Designing a minibinder for a recombinase catalytic domain

Our target is a resolvase/invertase-type recombinase catalytic domain-containing protein from Eubacteriales.

Target sequence: MEKIKQAWIYCAIDAPEDTHGRLKEQFKRLYDYAEQGEFETIGSSSDCGSRPLMDRPGFRHFIEVAKKGRANVMLVINRNPLSYSSMQLAQIQAMAESLNVEIWSPQEGRIF

Starting minibinder sequence: MSLSEEEIERAVEAVREELRRSGGRVVAFEPERDPETGRPYLVLVLESDEGPQRLRLRAESPEDQRELRLRLFLRVI

Modelled complex:
Amino acid sequence: MEKIKQAWIYCAIDAPEDTHGRLKEQFKRLYDYAEQGEFETIGSSSDCGSRPLMDRPGFRHFIEVAKKGRANVMLVINRNPLSYSSMQLAQIQAMAESLNVEIWSPQEGRIF
Amino acid sequence: MSLSEEEIERAVEAVREELRRSGGRVVAFEPERDPETGRPYLVLVLESDEGPQRLRLRAESPEDQRELRLRLFLRVI
């Protein structure tokens, strides 16, 4: 059964503050990508700093929304906002599968 | 109806005042509708030591919700 893609825009940087506009740049690219594609954005969130992914308030908010069935896609600029580690990315893929969500980027299309 | 720069500046100031009061930061933007009136809102979720807090900003249309989300993200994040 096909579902409309209900997308959440997620932006993150490992710096404690967005002094160079990197969060803003991610958001603008993802906003435009969603407008051009088959995504209906139902919200967005962002995180700064080096916290583990599951401790980041913006990411946790997405998880809450996804568990309620309100979002089935997360849009990220690339894999880096999630993790640089192949092991952690495999864990994130397993989590996405368990939540029945997809993760997409403008450059790669569907990552997971 | 398009948002004026004055409306955006007032929204930015309202958000910044709340951030100064709470010591928090914006972590999420959610478009919502009032279930009784259908009026669109943009809800900002703030992280602070007091826990999650919500600030509701009115919009005139879904298009205004999207534009307000973009403009606020650029100004308050």
């Amino acid at each position: 059964m096909e579902k409309i893609k209900q997308a959440w825009i997620y932006c993150a940087i490992d710096a404690p503050e967005d002094t160079h506009g990197r969060l803003k740049e991610q958001f603008k690219r993802l906003y435009d990508y969603a407008e051009q594609g088959e995504f209906e954005t139902i919200g967005s969130s962002s995180d700064c700093g080096s916290r583990p992914l599951m401790d980041r308030p913006g990411f946790r908010h997405f998880i809450e929304v996804a568990k309620k069935g309100r979002a089935n896609v997360m849009l990220v600029i690339n894999r880096n906002p999630l993790s640089y580690s192949s092991m952690q990315l495999a864990q994130i893929q397993a989590m996405a599968e368990s939540l029945n969500v997809e993760i997409w980027s403008p450059q790669e299309g569907r990552i997971f | 109806m398009s948002l004026s720069e004055e409306e955006i500046e007032r929204a930015v100031e309202a958000v910044r005042e709340e951030l100064r009061r709470s010591g928090g930061r914006v972590v999420a933007f959610e478009p919502e509708r009032d279930p009784e009136t259908g009026r669109p809102y943009l809800v900002l979720v703030l992280e602070s030591d007091e826990g999650p807090q919500r600030l509701r900003l009115r919009a005139e249309s879904p298009e205004d919700q999207r534009e307000l989300r973009l403009r606020l993200f650029l100004r308050v994040i």

Every structure and outcome here is a computed prediction, and none has been checked by experiment.

We begin with F29M and F73L together. F29, on the binder's first strand, makes a backbone hydrogen bond with target S44, while F73, on its second helix, rests against target L23, F27 and S46. The variant is predicted to bind far worse, and we keep the starting design. No reliable bound structure emerges, so we cannot tell which loss of an aromatic ring matters more.

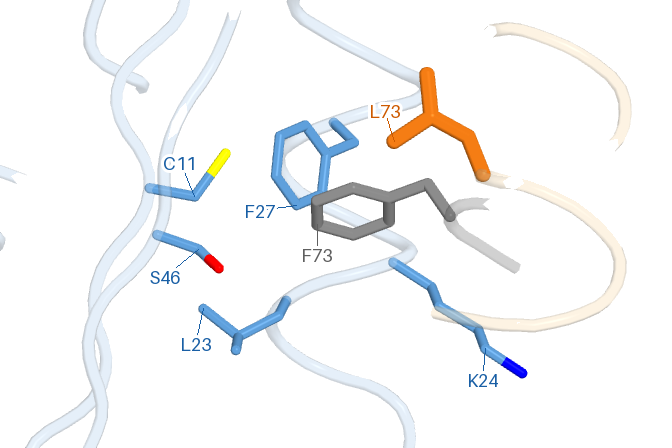
F73L beside target C11, L23, K24, F27 and S46, with the old side chain gray, the new one orange and target residues blue. In every panel, a dashed line is a polar contact in that particular model; the text goes by what most predictions agree on, which may be fewer bonds.

Now pair F29M with R66Q. F29 has its backbone bond to target S44, and R66, on the second helix, forms a salt bridge with target E35. Predicted affinity is lower. M29 preserves the backbone bond, but Q66 only grazes target T41. Losing the charge pair is a plausible cause, though the methionine may contribute.

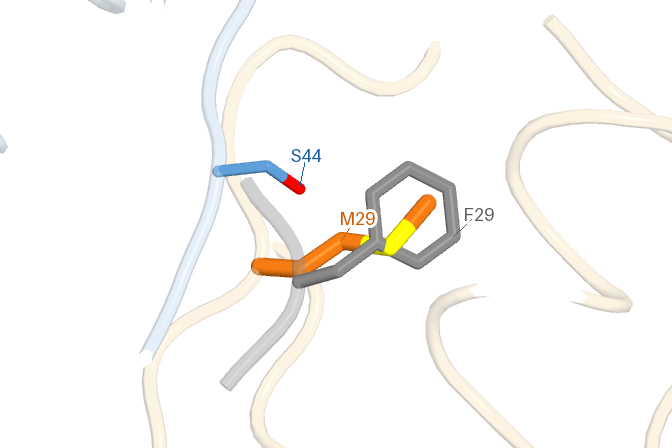
F29M with target S44.

Next is V27S, on the first strand. The valine hydrogen-bonds through its backbone to target S46 and lies against target P57. This substitution is expected to hurt. Serine holds the backbone bond but loses P57, and binder E30 no longer rests on target H61. A small polar side chain is probably a poor partner for the nonpolar proline ring.

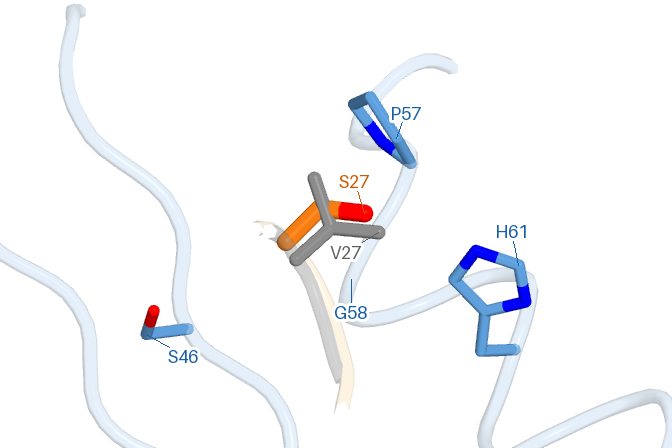
V27S near target S46, P57, G58 and H61.

With R66M we change only the arginine that pairs with target E35. The variant is far inferior by the score, and the model cannot place it on the target with confidence. Neither methionine nor glutamine carries a charge, which suggests that a positive group matters here, though it does not explain why this variant fares worse than the one with glutamine.

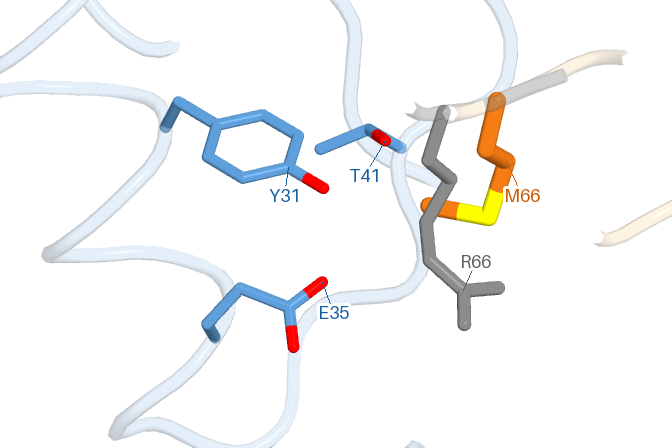
R66M with target Y31, E35 and T41.

On the second strand we try E47W. The glutamate forms a salt bridge with target R51 and touches target P57. Predicted affinity is about the same, so the starting design remains the running best. Tryptophan gives up the bridge and stays against P57. Either this charge pair is worth little, or the large ring makes up for it.

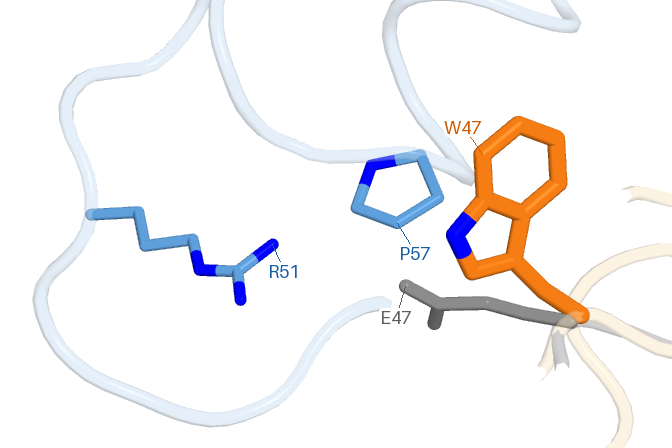
E47W with target R51 and P57.

On the same strand comes V45H, replacing a valine that sits against target H61. The variant is predicted to bind better and becomes the running best. Histidine keeps that contact and adds a hydrogen bond to H61, while binder E30 trades its packing on target W8 and H61 for target R70. A polar ring may simply suit the target's histidine better than valine does.

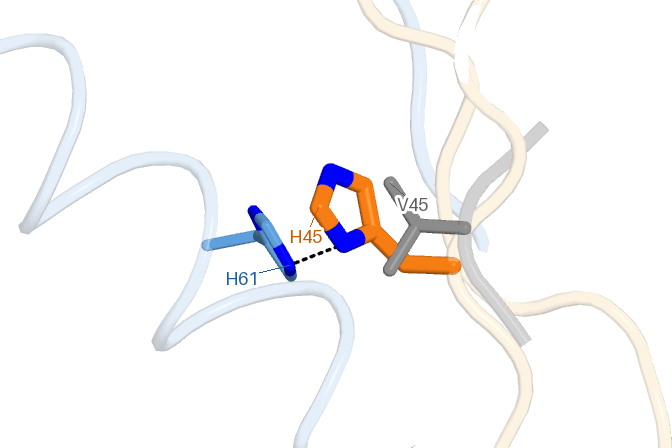
V45H with target H61.

To that design we add P31Y and F73L. P31, on the first strand, touches target I42 and accepts a backbone hydrogen bond from target R70. F73 lies against target L23, F27 and S46. The pair is expected to hurt. The tyrosine keeps proline's contacts, reaches target T41 and gains a backbone bond with I42, but L73 retains only target F27. Binder R69 also loses its hydrogen bond to T41, and binder L74 leaves target K28. Both variants containing F73L have fallen behind, so I suspect leucine underfills its site, although neither isolates it.

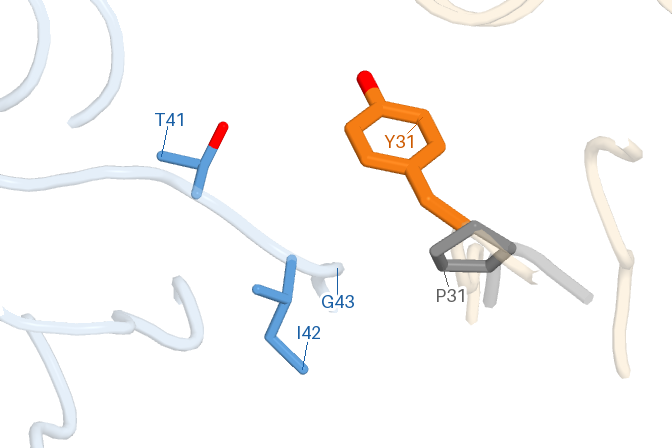
P31Y with target T41, I42 and G43.

E17A takes us to the first helix, where the glutamate has no lasting contact with the target. Predicted affinity is essentially unchanged, and we keep E17. Alanine makes no lasting contact either, as we might expect of a position outside the interface.

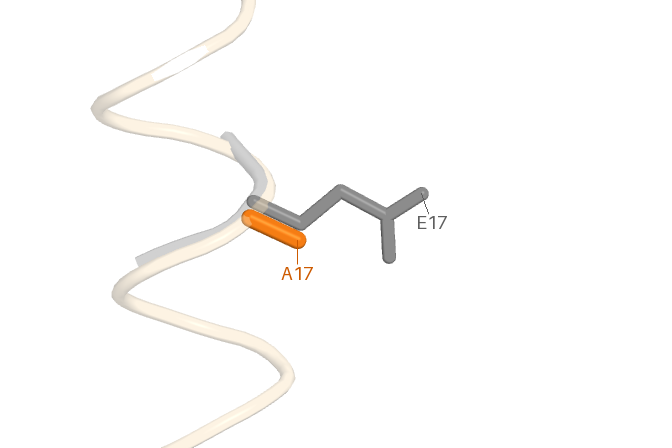
E17A, with no target residue close enough to draw.

Back on the second helix, consider L70F. The leucine lies against target F27 and Y31. The variant is superior by the score, and we carry it forward. Phenylalanine touches the same residues, so the gain probably comes from a closer fit, with a broad ring covering these aromatic side chains more fully.

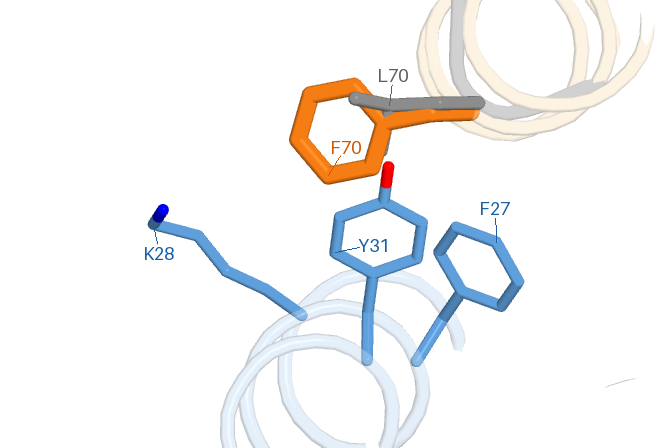
L70F with target F27, K28 and Y31.

A28S changes a first-strand alanine that is tucked against target S45 and H61. Predicted affinity falls. Serine keeps both contacts and even adds a hydrogen bond to H61, so the contacts alone do not explain the result. Perhaps taking the hydroxyl out of water costs more than the bond repays.

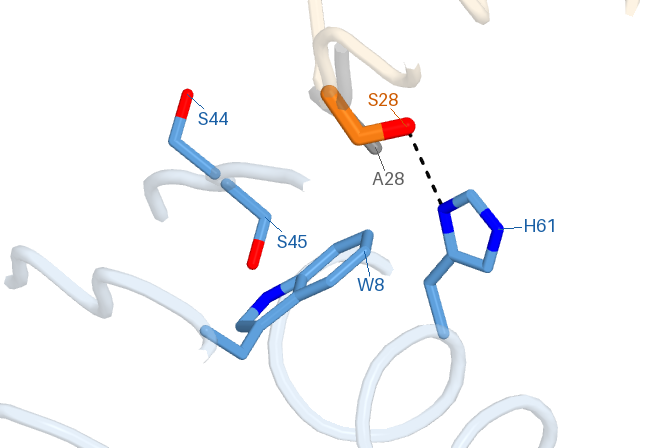
A28S among target W8, S44, S45 and H61.

At the binder's C-terminus, I77V shortens a loop residue that leans on target L23. The variant is about level by the score, and isoleucine stays. Valine only brushes target L23, K24 and S46, suggesting that close packing at this tip adds little.

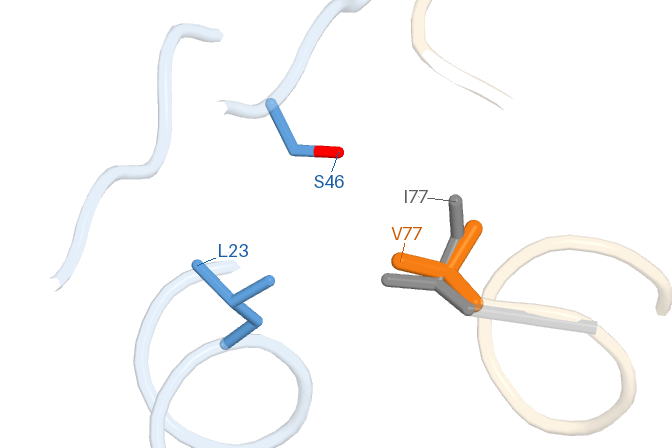
I77V with target L23 and S46.

Now take P31V with L44V. P31 rests on target I42, while binder L44, on the second strand, has no persistent target contact. Together they are expected to help, and both enter the running best. V31 makes backbone hydrogen bonds with target I42 and R70, and binder R66 regains its salt bridge with target E35, which had lapsed along the way. V44 still stays clear of the target. Unlike proline, valine has a backbone NH to donate, which may extend the strand pairing. But tyrosine made the same bond in a losing variant, and we cannot separate the effect of P31V from that of L44V.

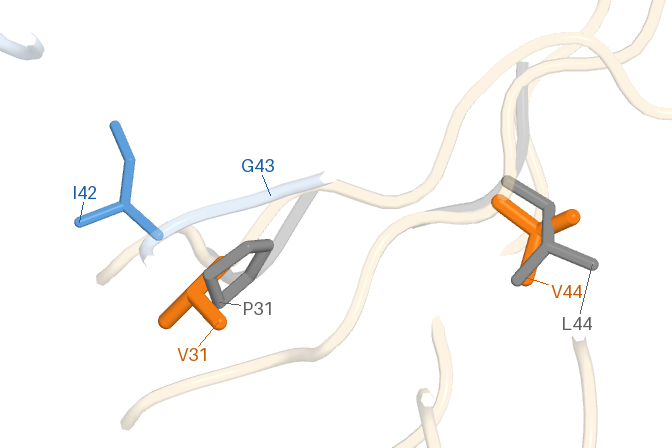
P31V and L44V, with target I42 and G43.

F29H and V31A both lie on the first strand, where F29 bonds through its backbone to target S44, and V31 to target I42 and R70. This variant is predicted to bind worse. All those bonds survive, H29 adds another to S44, and A31 packs against I42. Elsewhere, binder E30 loses its packing on target R70, as does binder R66 on target Y31. Phenylalanine and valine may support the strand better than their replacements, but either substitution could be responsible.

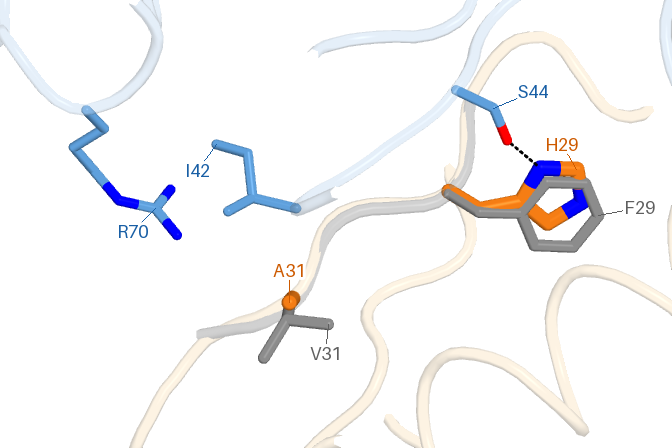
F29H and V31A, with target I42, S44 and R70.

H45V restores the original valine in place of a histidine that, in the running best, packs against target H61 without a steady hydrogen bond. The reversal is inferior by the score. Valine also touches H61, but binder E30, R66 and R69 lose their packing on target R70, Y31 and T41, respectively. Histidine is thus favored in both backgrounds, perhaps more for its shape and the way it seats the binder than for a hydrogen bond.

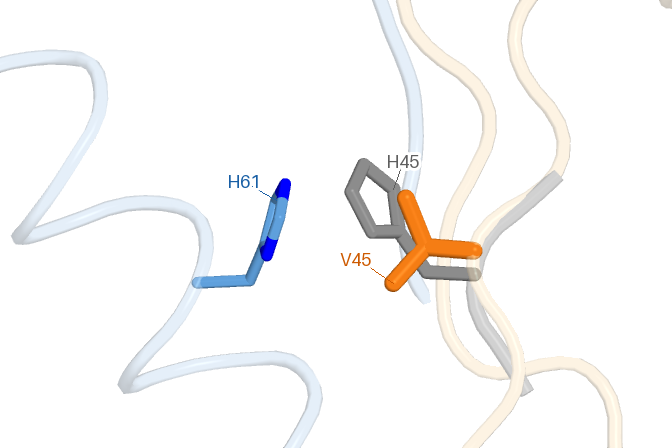
H45V with target H61.

F70V replaces the ring that lies against target F27 and Y31. Predicted affinity is lower. Valine still reaches both, though binder R69 slips off target G43. With phenylalanine ahead of both leucine and valine, this patch appears to reward a large aromatic surface. Valine's low helix propensity may add to the cost.

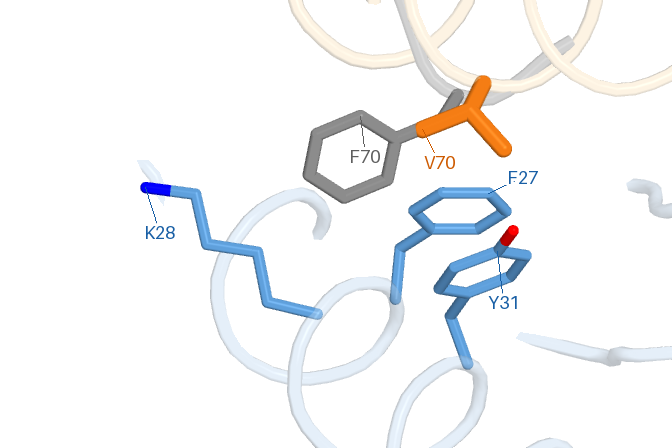
F70V with target F27, K28 and Y31.

V27P changes the valine that bonds through its backbone to target S46 and touches target P57. The variant is predicted to bind far worse, and no dependable complex is found. Proline lacks a backbone NH and fits strands poorly, so it probably disrupts the pairing itself. That would explain why serine, which kept the backbone bond, did less harm.

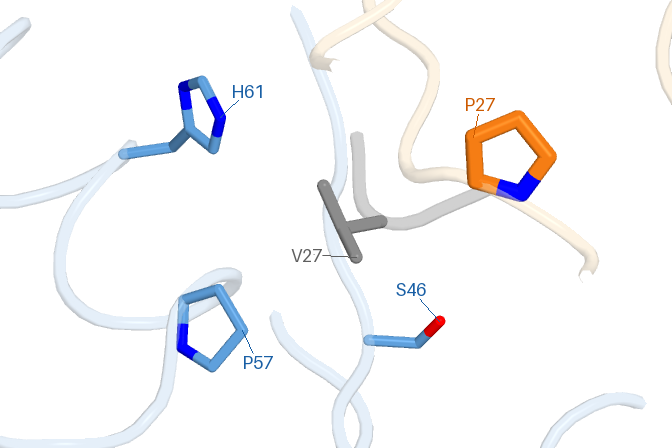
V27P laid onto the earlier design's pose, with target S46, P57 and H61.

The best design overall carries P31V, L44V, V45H and L70F. It is predicted to bind far better than the starting design, and its interface is modelled with confidence.

Final minibinder sequence: MSLSEEEIERAVEAVREELRRSGGRVVAFEVERDPETGRPYLVVHLESDEGPQRLRLRAESPEDQRELRFRLFLRVI

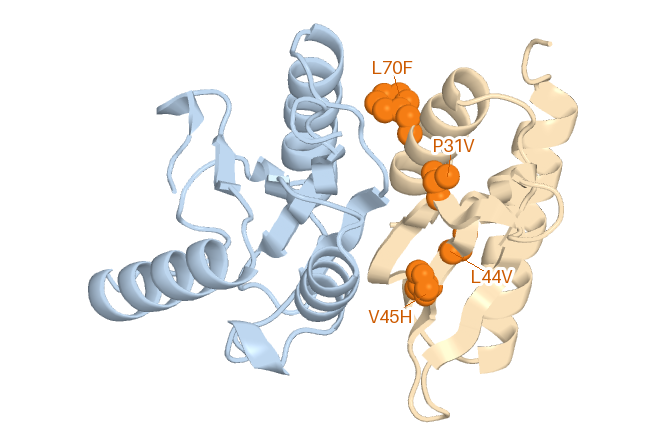
The final complex, with the target pale blue, the binder pale orange and side chains that differ from the start as orange spheres.

So what does this target want? First, the predictions favor a binder strand that pairs with it, backbone to backbone, with binder positions 27, 29 and 31 meeting target S46, S44 and I42. They favor valine at 27, against target P57, and alanine over serine at 28. Phenylalanine at 29 and valine at 31 belong to the best design, though neither position was tested alone. On the neighboring strand, histidine is preferred to valine at 45, facing target H61.

Second, they favor a helix that lays aromatic rings on the target's nonpolar patch. That means phenylalanine at binder position 70, against target F27 and Y31, and, less certainly, at 73, against target C11, L23, F27 and S46. Binder R66 supplies a positive charge for target E35, while binder R69 hydrogen-bonds to target T41. Binder positions 17, 47 and 77 each tolerate the one substitution tried.

The predictions argue against proline or serine at binder position 27, a neutral residue at 66, and smaller side chains at 70 and probably 73. They also caution against adding a polar group just to gain a hydrogen bond, since the variants with serine at 28 and histidine at 29 each gain one and are still predicted to bind worse.